Scientist: An arginine on a helix of our target, a DUF1488 domain-containing protein from Methylobacterium, sits between two aspartates of a nanobody binder.

The target is: MALESYAASSSAVIDRETGAHVRFAMLDGDALVPCRVTFEALHHLFAVEGQPFDPLDLFRRYRLVVEDAAAEKHEREGATDGWIHLDDADFG

The starting binder is: QLQLQESGPGLVKPSETLSLTCTVSGGSVSNEYYAWGWIRQPPGKGLEWIGDIDAEDFALYNPSLENRVTISVDTSKNQFSLKLSSVTAADTAVYYCAREDLRAPRRLNFDVRGQGTLVTVSS

The predicted pose of the binder on its target:
Amino acid sequence: MALESYAASSSAVIDRETGAHVRFAMLDGDALVPCRVTFEALHHLFAVEGQPFDPLDLFRRYRLVVEDAAAEKHEREGATDGWIHLDDADFG
Amino acid sequence: QLQLQESGPGLVKPSETLSLTCTVSGGSVSNEYYAWGWIRQPPGKGLEWIGDIDAEDFALYNPSLENRVTISVDTSKNQFSLKLSSVTAADTAVYYCAREDLRAPRRLNFDVRGQGTLVTVSS
């Protein structure tokens, strides 16, 4: 089953355990699947001269492509330690 | 075919507000897959990204301009606009409106742009 968007209020947050990711969730049927994407990957999606932007704002802007990447990785590899981890290599 | 056309005054006095409008034809400013933005090129310099706005009315701005810039959308006219306050001679540039495809990142953020319009800041 493909992952679907989870559109609850304020669903994305800074991952305080790593300090370098935005944490969000997706749905596999009724089950929540925790996901995280690196700040580096979000900034490279933006591709504007390396200007530092708030990673939550970048996630909001590029949510569609980030969630598509998570769904694709889940279909291909499944979760790792219960998570979908996205970094720069996961974006084409 | 999608077309973007800049309009607005070519001459603005220092300390006043530069105001430009981009009219979109052949597409919709409300399309969720695109963001709509402004770039400029001062004489003898490279392109500078000003900002863009998406279909959810969420804008991102260049931090160096953030306190002076507003981008907005008028969906009834299929237009989006730029206001840049407190202008100086440093704001003299060719201004372009442009579209970004949010599904095809890692490009220069824009897949279509207008012809550009020169705005001169002068007394």

What surrounds that arginine?

Colleague: It is target Arg61, numbering each chain sequentially rather than by an antibody scheme. The binder's CDR2 loop gives it salt bridges from Asp52 and Asp54 and a backbone hydrogen bond from Phe58. In CDR3, binder Glu100 hydrogen-bonds to target Tyr62. Nothing here is measured in a lab; the structures and every verdict are computed.

Scientist: We compare each step with the best design so far, the reference. In p.Asn31Ser/p.Asn109Ala, binder Asn31 in CDR1 has no lasting contact, and Asn109 in CDR3 grazes target Val48. Would the variant outcompete the reference?

Colleague: Plausibly not; they are predicted to be evenly matched. Neither new residue holds the target. Binder Glu56 gains a salt bridge to target Arg60, without evident benefit, so the reference stays.

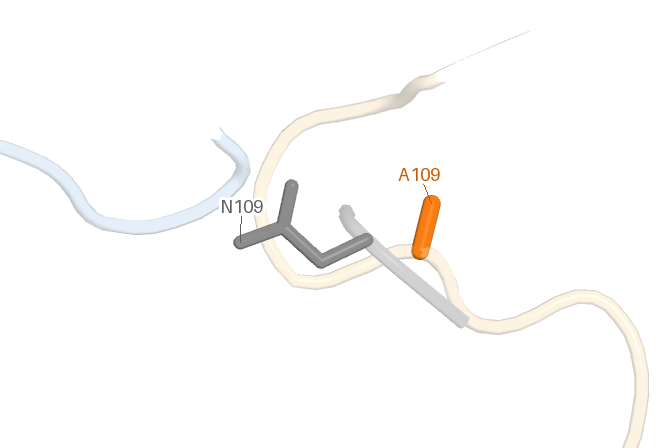
The p.Asn109Ala swap, with no target residue near enough to draw; close-ups show old side chains gray, new ones orange and target residues blue. Dashes in these pictures mark polar contacts in a single prediction; the discussion ignores those that don't recur across predictions.

Scientist: In CDR3, p.Leu102Tyr/p.Asn109Ile replaces that same Asn109 and a leucine lying against target Arg61 and Tyr62. Which way does affinity shift?

Colleague: Downward, by prediction, and the variant has no reliable placement. Tyrosine may be too bulky there, though either swap could be responsible.

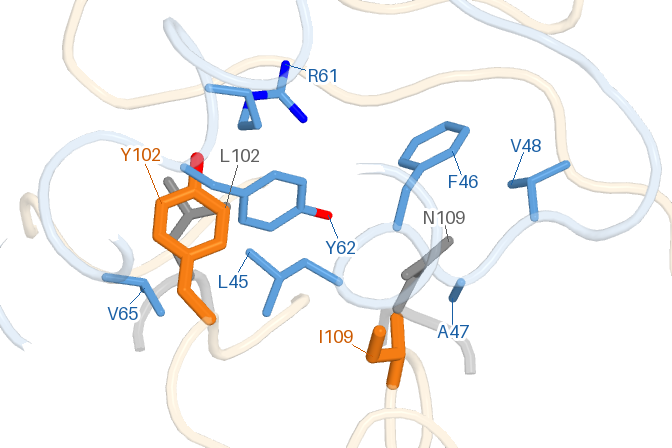
The p.Leu102Tyr/p.Asn109Ile swaps, with target Phe46, Val48, Arg61 and Tyr62.

Scientist: Binder Pro105 in CDR3 only brushes target Leu45 and Val65. Is binding preserved, improved or reduced by p.Pro105Arg?

Colleague: Improved, in the prediction, and this becomes the reference. Arg105 forms salt bridges with target Asp68 and Glu72, rests against Val65, Ala69 and Phe91, and hydrogen-bonds to the Asp90 backbone. Binder Glu56 also pairs with target Arg60. The long, positive side chain probably reaches an acidic patch that proline cannot.

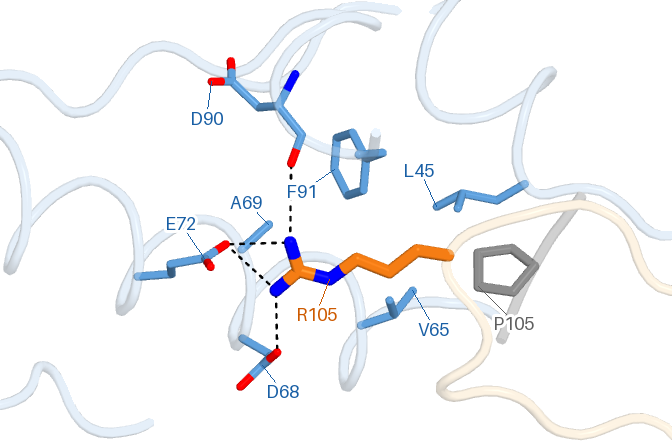
The p.Pro105Arg swap, with target Val65, Asp68, Glu72, Asp90 and Phe91.

Scientist: Binder Leu60 in CDR2 nestles against target Phe46, Phe53 and Arg61. Is p.Leu60Trp better, worse or a tie?

Colleague: Predicted to be far worse, with no dependable bound arrangement. The space that accommodates leucine probably cannot take tryptophan's double ring.

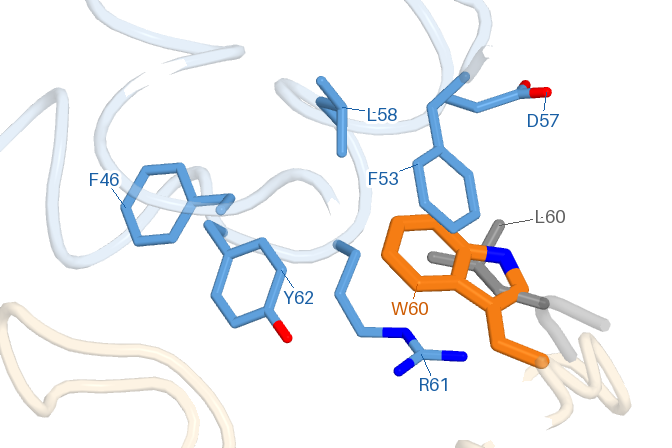
The p.Leu60Trp swap, with target Phe46, Phe53 and Arg61.

Scientist: Binder Arg107 in CDR3 leans on target Phe46 and Ala47. Would p.Arg107Leu help or hurt?

Colleague: It is expected to hurt badly, and the complex becomes uncertain. Although those target residues are nonpolar, branched leucine may lack the reach to lie along them as arginine does.

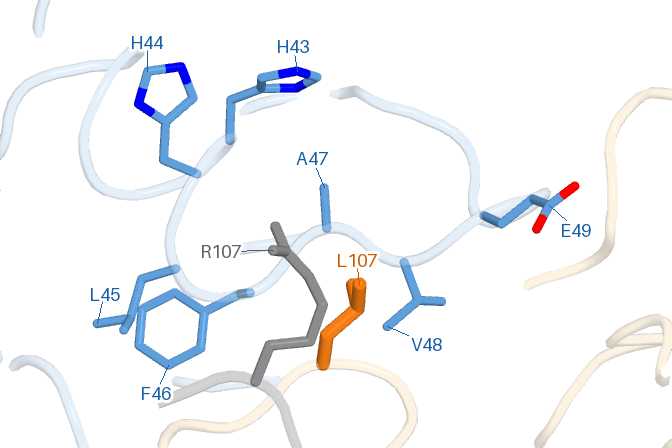
The p.Arg107Leu swap, with target Phe46, Ala47, Val48 and Glu49.

Scientist: Next, p.Asp101Asn/p.Leu108Phe changes two CDR3 residues with no persistent target contact. Would it beat the reference?

Colleague: No, it is predicted to lose. Phe108 merely skims target Ala47, and target Asp68 trades its salt bridge with binder Arg105 for one with Arg103. The loop may rearrange, but the swaps' effects cannot be separated.

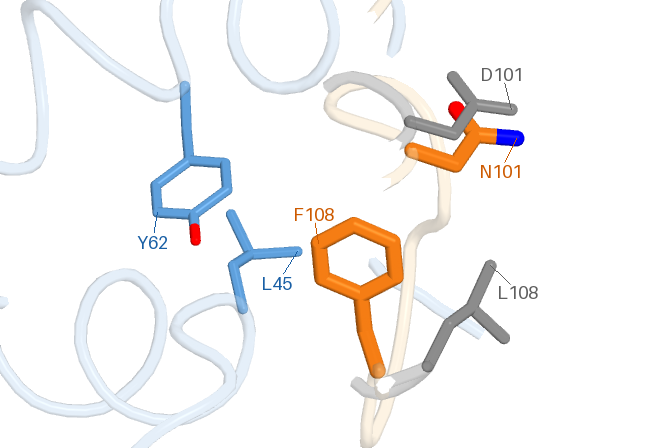
The p.Asp101Asn/p.Leu108Phe swaps, with target Leu45 and Tyr62.

Scientist: Binder Arg105 holds the acidic patch, and Arg107 meets target Phe46 and Ala47. Where does p.Arg105Lys/p.Arg107Lys send affinity?

Colleague: Downward; computed affinity drops. Lys105 keeps both salt bridges but loses target Ala69 and the Asp90 backbone bond. Lys107 moves to target His44 and Glu49, pairing with the latter, while binder Leu60 loses target Phe53. Charge alone seems insufficient; arginine's flat, hydrogen-bonding tip may matter at one or both positions.

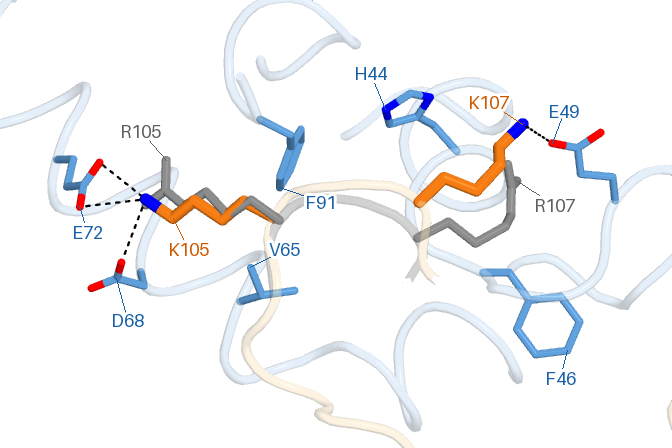
The p.Arg105Lys/p.Arg107Lys swaps, with target His44, Glu49, Asp68 and Glu72.

Scientist: Binder Asn109 now lightly touches target Ala47. Does p.Asn109Asp preserve, improve or reduce binding?

Colleague: Predicted binding is preserved, and the reference stays. Asp109 finds no regular partner on the target, which may be why its charge matters little.

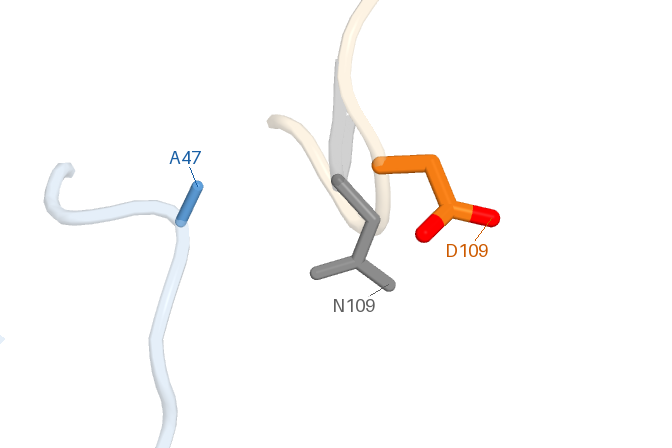
The p.Asn109Asp swap, with target Ala47.

Scientist: Binder Leu108 has no stable contact, and Asn109 has just that brush with target Ala47. How would you tag p.Leu108Phe/p.Asn109Ala: better, worse or tie?

Colleague: Better, by a large predicted margin, and it becomes the reference. The binder shifts, and Phe108 settles against target Val48 and Gln51, with a backbone hydrogen bond to Tyr62. Binder Ala35 meets target Arg61, binder Glu56 hydrogen-bonds to target Ser9, and framework Trp49 leaves target Phe46, Val48 and Phe53 for Gln51. Each swap has appeared with another partner without a gain, so they may cooperate, the small alanine perhaps letting the loop seat the ring.

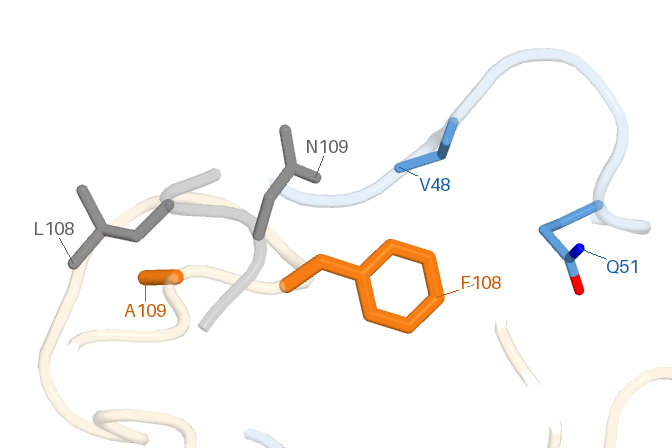
The p.Leu108Phe/p.Asn109Ala swaps, with target Val48 and Gln51.

Scientist: Binder Ala35 in CDR1 and Asp54 in CDR2 both touch target Arg61, the aspartate through a salt bridge. Does p.Ala35Leu/p.Asp54Thr help or hurt?

Colleague: It hurts greatly in the prediction, leaving no trustworthy placement. Threonine cannot supply the negative charge, and leucine may crowd the arginine; either could explain it.

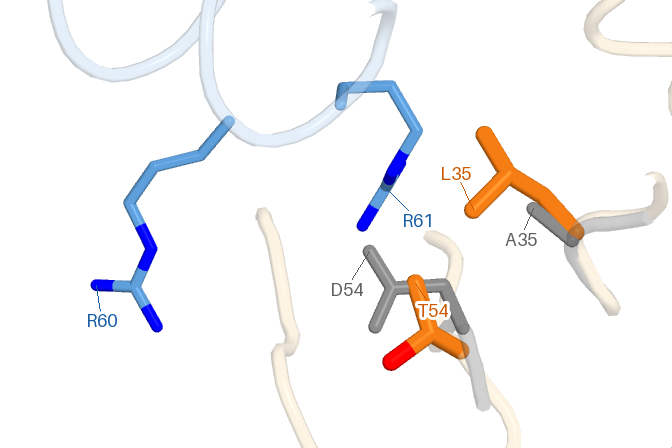
The p.Ala35Leu/p.Asp54Thr swaps, with target Arg60 and Arg61.

Scientist: Binder Glu32 in CDR1 grazes target Leu64, and binder Ile53 in CDR2 grazes target Arg61. Would p.Glu32His/p.Ile53Glu outcompete the reference?

Colleague: Plausibly not; they are modelled as even, so neither swap is kept. Both contacts stay marginal. Binder Glu56 loses its links to target Ser9 and Arg63, and binder Phe108 loses target Gln51, suggesting those contacts are dispensable.

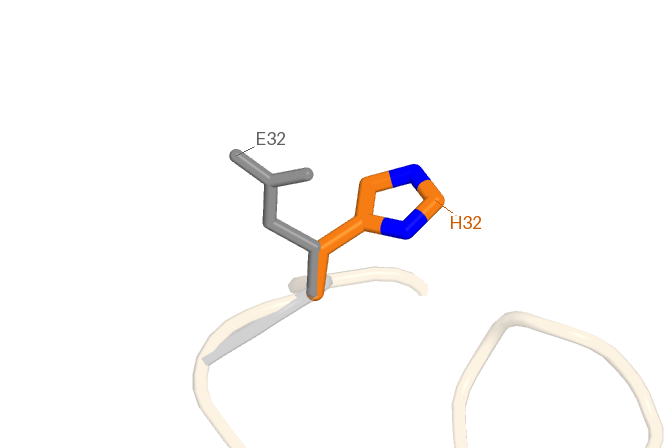
The p.Glu32His swap, with no target residue close enough to show.

Scientist: In the shifted complex, binder Arg107 lies among target Phe46, Val48, Leu58 and Tyr62. Which way does p.Arg107Leu move affinity here?

Colleague: Sharply downward, by prediction, again without a credible complex. Arg107 has no salt bridge to the target to lose, so its length and flat tip probably suit this partly aromatic surface.

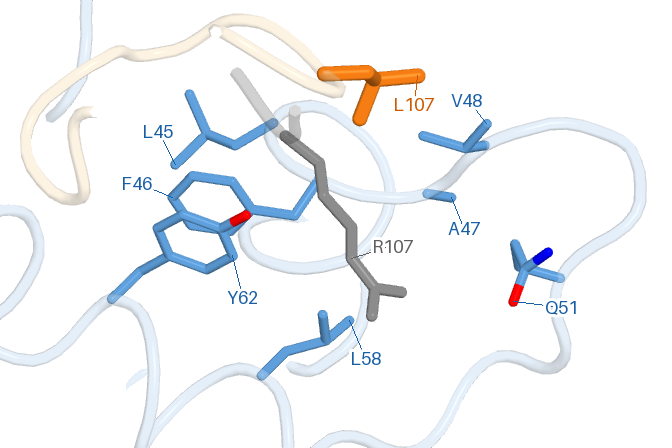
The p.Arg107Leu swap, with target Phe46, Val48, Leu58 and Tyr62.

Scientist: Binder Asp54 pairs with target Arg61, while binder Phe108 engages target Val48, Gln51 and Tyr62. Is binding preserved, improved or reduced after p.Asp54Tyr/p.Phe108Gln?

Colleague: Predicted binding is greatly reduced, and the new contacts are too uncertain to describe. Losing the salt bridge, the ring's packing or both could be the cause.

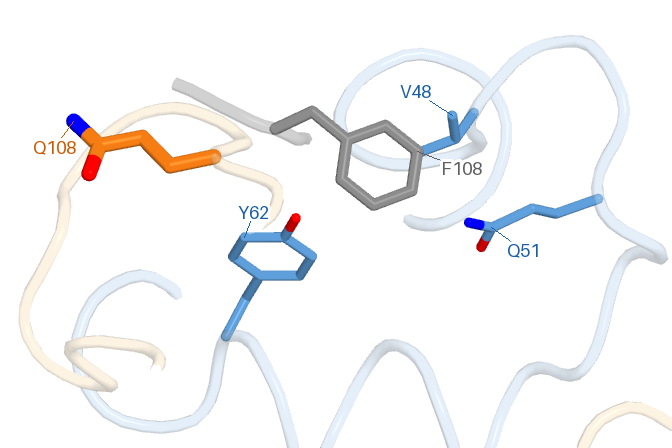
The p.Phe108Gln swap, with target Val48, Gln51 and Tyr62.

Scientist: Binder Glu56 in CDR2 bonds to target Ser9 and Arg63. Binder Arg105 now rests on target Val65 and Phe91, hydrogen-bonding to the latter's backbone. Is p.Glu56Leu/p.Arg105Lys better, worse or a tie?

Colleague: A predicted tie, so the reference stands. Leu56 only brushes target Arg63, and Lys105 skims target Leu45, Phe46, Val65 and Phe91. The lost contacts don't explain a tie, though Arg105 may matter less since the shift, having already left its salt bridges.

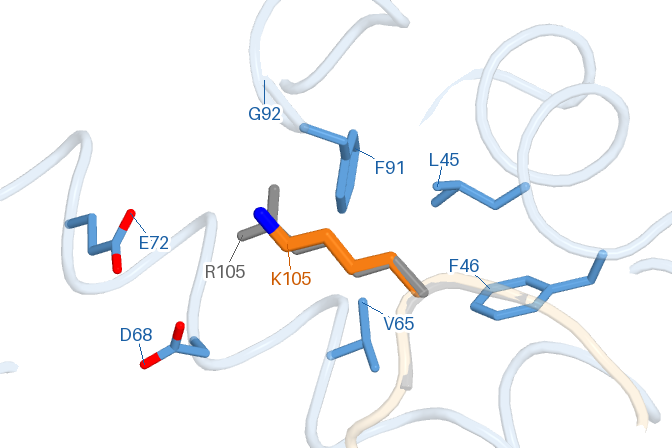
The p.Arg105Lys swap, with target Leu45, Phe46, Val65 and Phe91.

Scientist: Binder Ile53 makes only glancing contact with target Arg61. Would p.Ile53Val help or hurt?

Colleague: Neither, really, by prediction, and it is not kept. Valine touches Arg61 just as lightly, so the missing carbon probably contributes little.

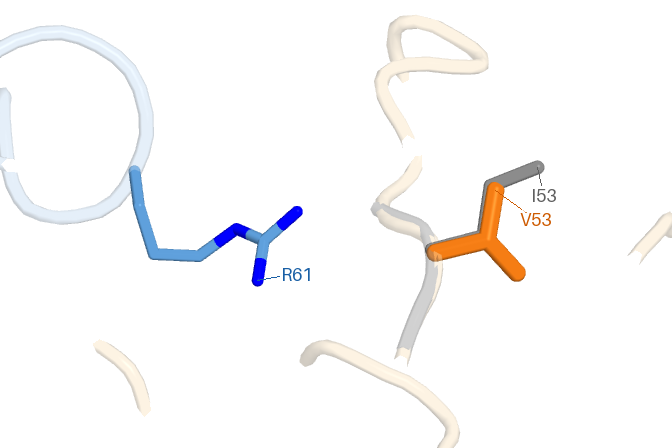
The p.Ile53Val swap, with target Arg61.

Scientist: Binder Phe58 lies against target Asp57 and Arg60, with its backbone bond to Arg61. Binder Arg107 still meets target Phe46, Val48, Leu58 and Tyr62. Would p.Phe58Tyr/p.Arg107Ile beat the reference?

Colleague: No, it is expected to lose heavily, with no convincing bound position. That fits the losses with leucine at 107, although tyrosine's added hydroxyl may contribute.

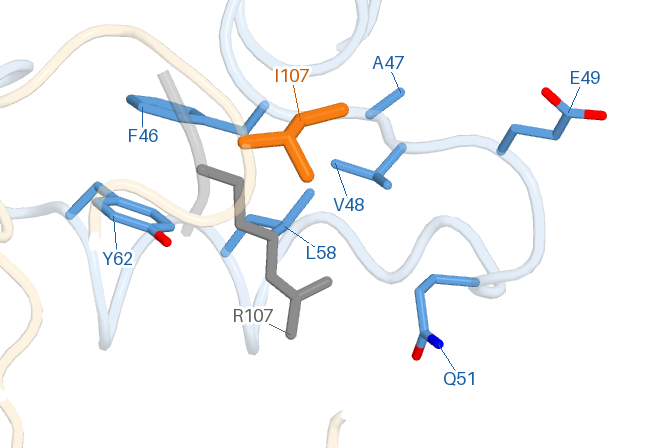
The p.Arg107Ile swap, with target Phe46, Val48, Leu58 and Tyr62.

Scientist: Which design comes out best overall?

Colleague: The one carrying p.Pro105Arg/p.Leu108Phe/p.Asn109Ala, predicted to be far better than the start, with a confidently modelled interface.

Its sequence is: QLQLQESGPGLVKPSETLSLTCTVSGGSVSNEYYAWGWIRQPPGKGLEWIGDIDAEDFALYNPSLENRVTISVDTSKNQFSLKLSSVTAADTAVYYCAREDLRARRRFAFDVRGQGTLVTVSS

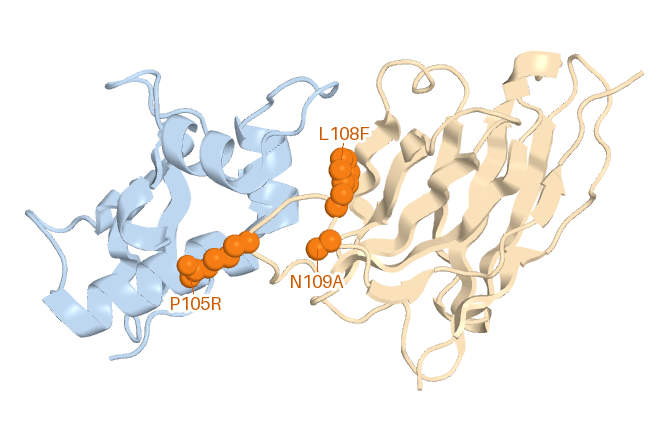
The whole final complex, with the target pale blue, the binder pale orange and the p.Pro105Arg/p.Leu108Phe/p.Asn109Ala side chains as orange spheres.

Scientist: So what does this target want from a binder?

Colleague: The predictions favor a snug, acidic setting for target Arg61: binder Asp52 and Asp54 for charge, with small Ala35, Phe58, Leu60 and Leu102 around it. Binder Glu100 supplies a hydrogen bond to neighbouring target Tyr62. Apart from Leu60, these preferences rest on contacts or paired swaps.

In CDR3, they favor arginine at 107, lying across target Phe46, Val48, Leu58 and Tyr62, and phenylalanine at 108 together with alanine at 109. Arginine at 105, near target Val65 and Phe91, improves on proline, though lysine is tolerated alongside p.Glu56Leu in the shifted complex. Binder positions 31, 32, 53 and 56 appear more forgiving.

They argue against tryptophan at binder position 60 and shorter, branched hydrophobic residues at 107. Less certainly, they also disfavor removing the acid at 54 or adding bulk at 35 or 102.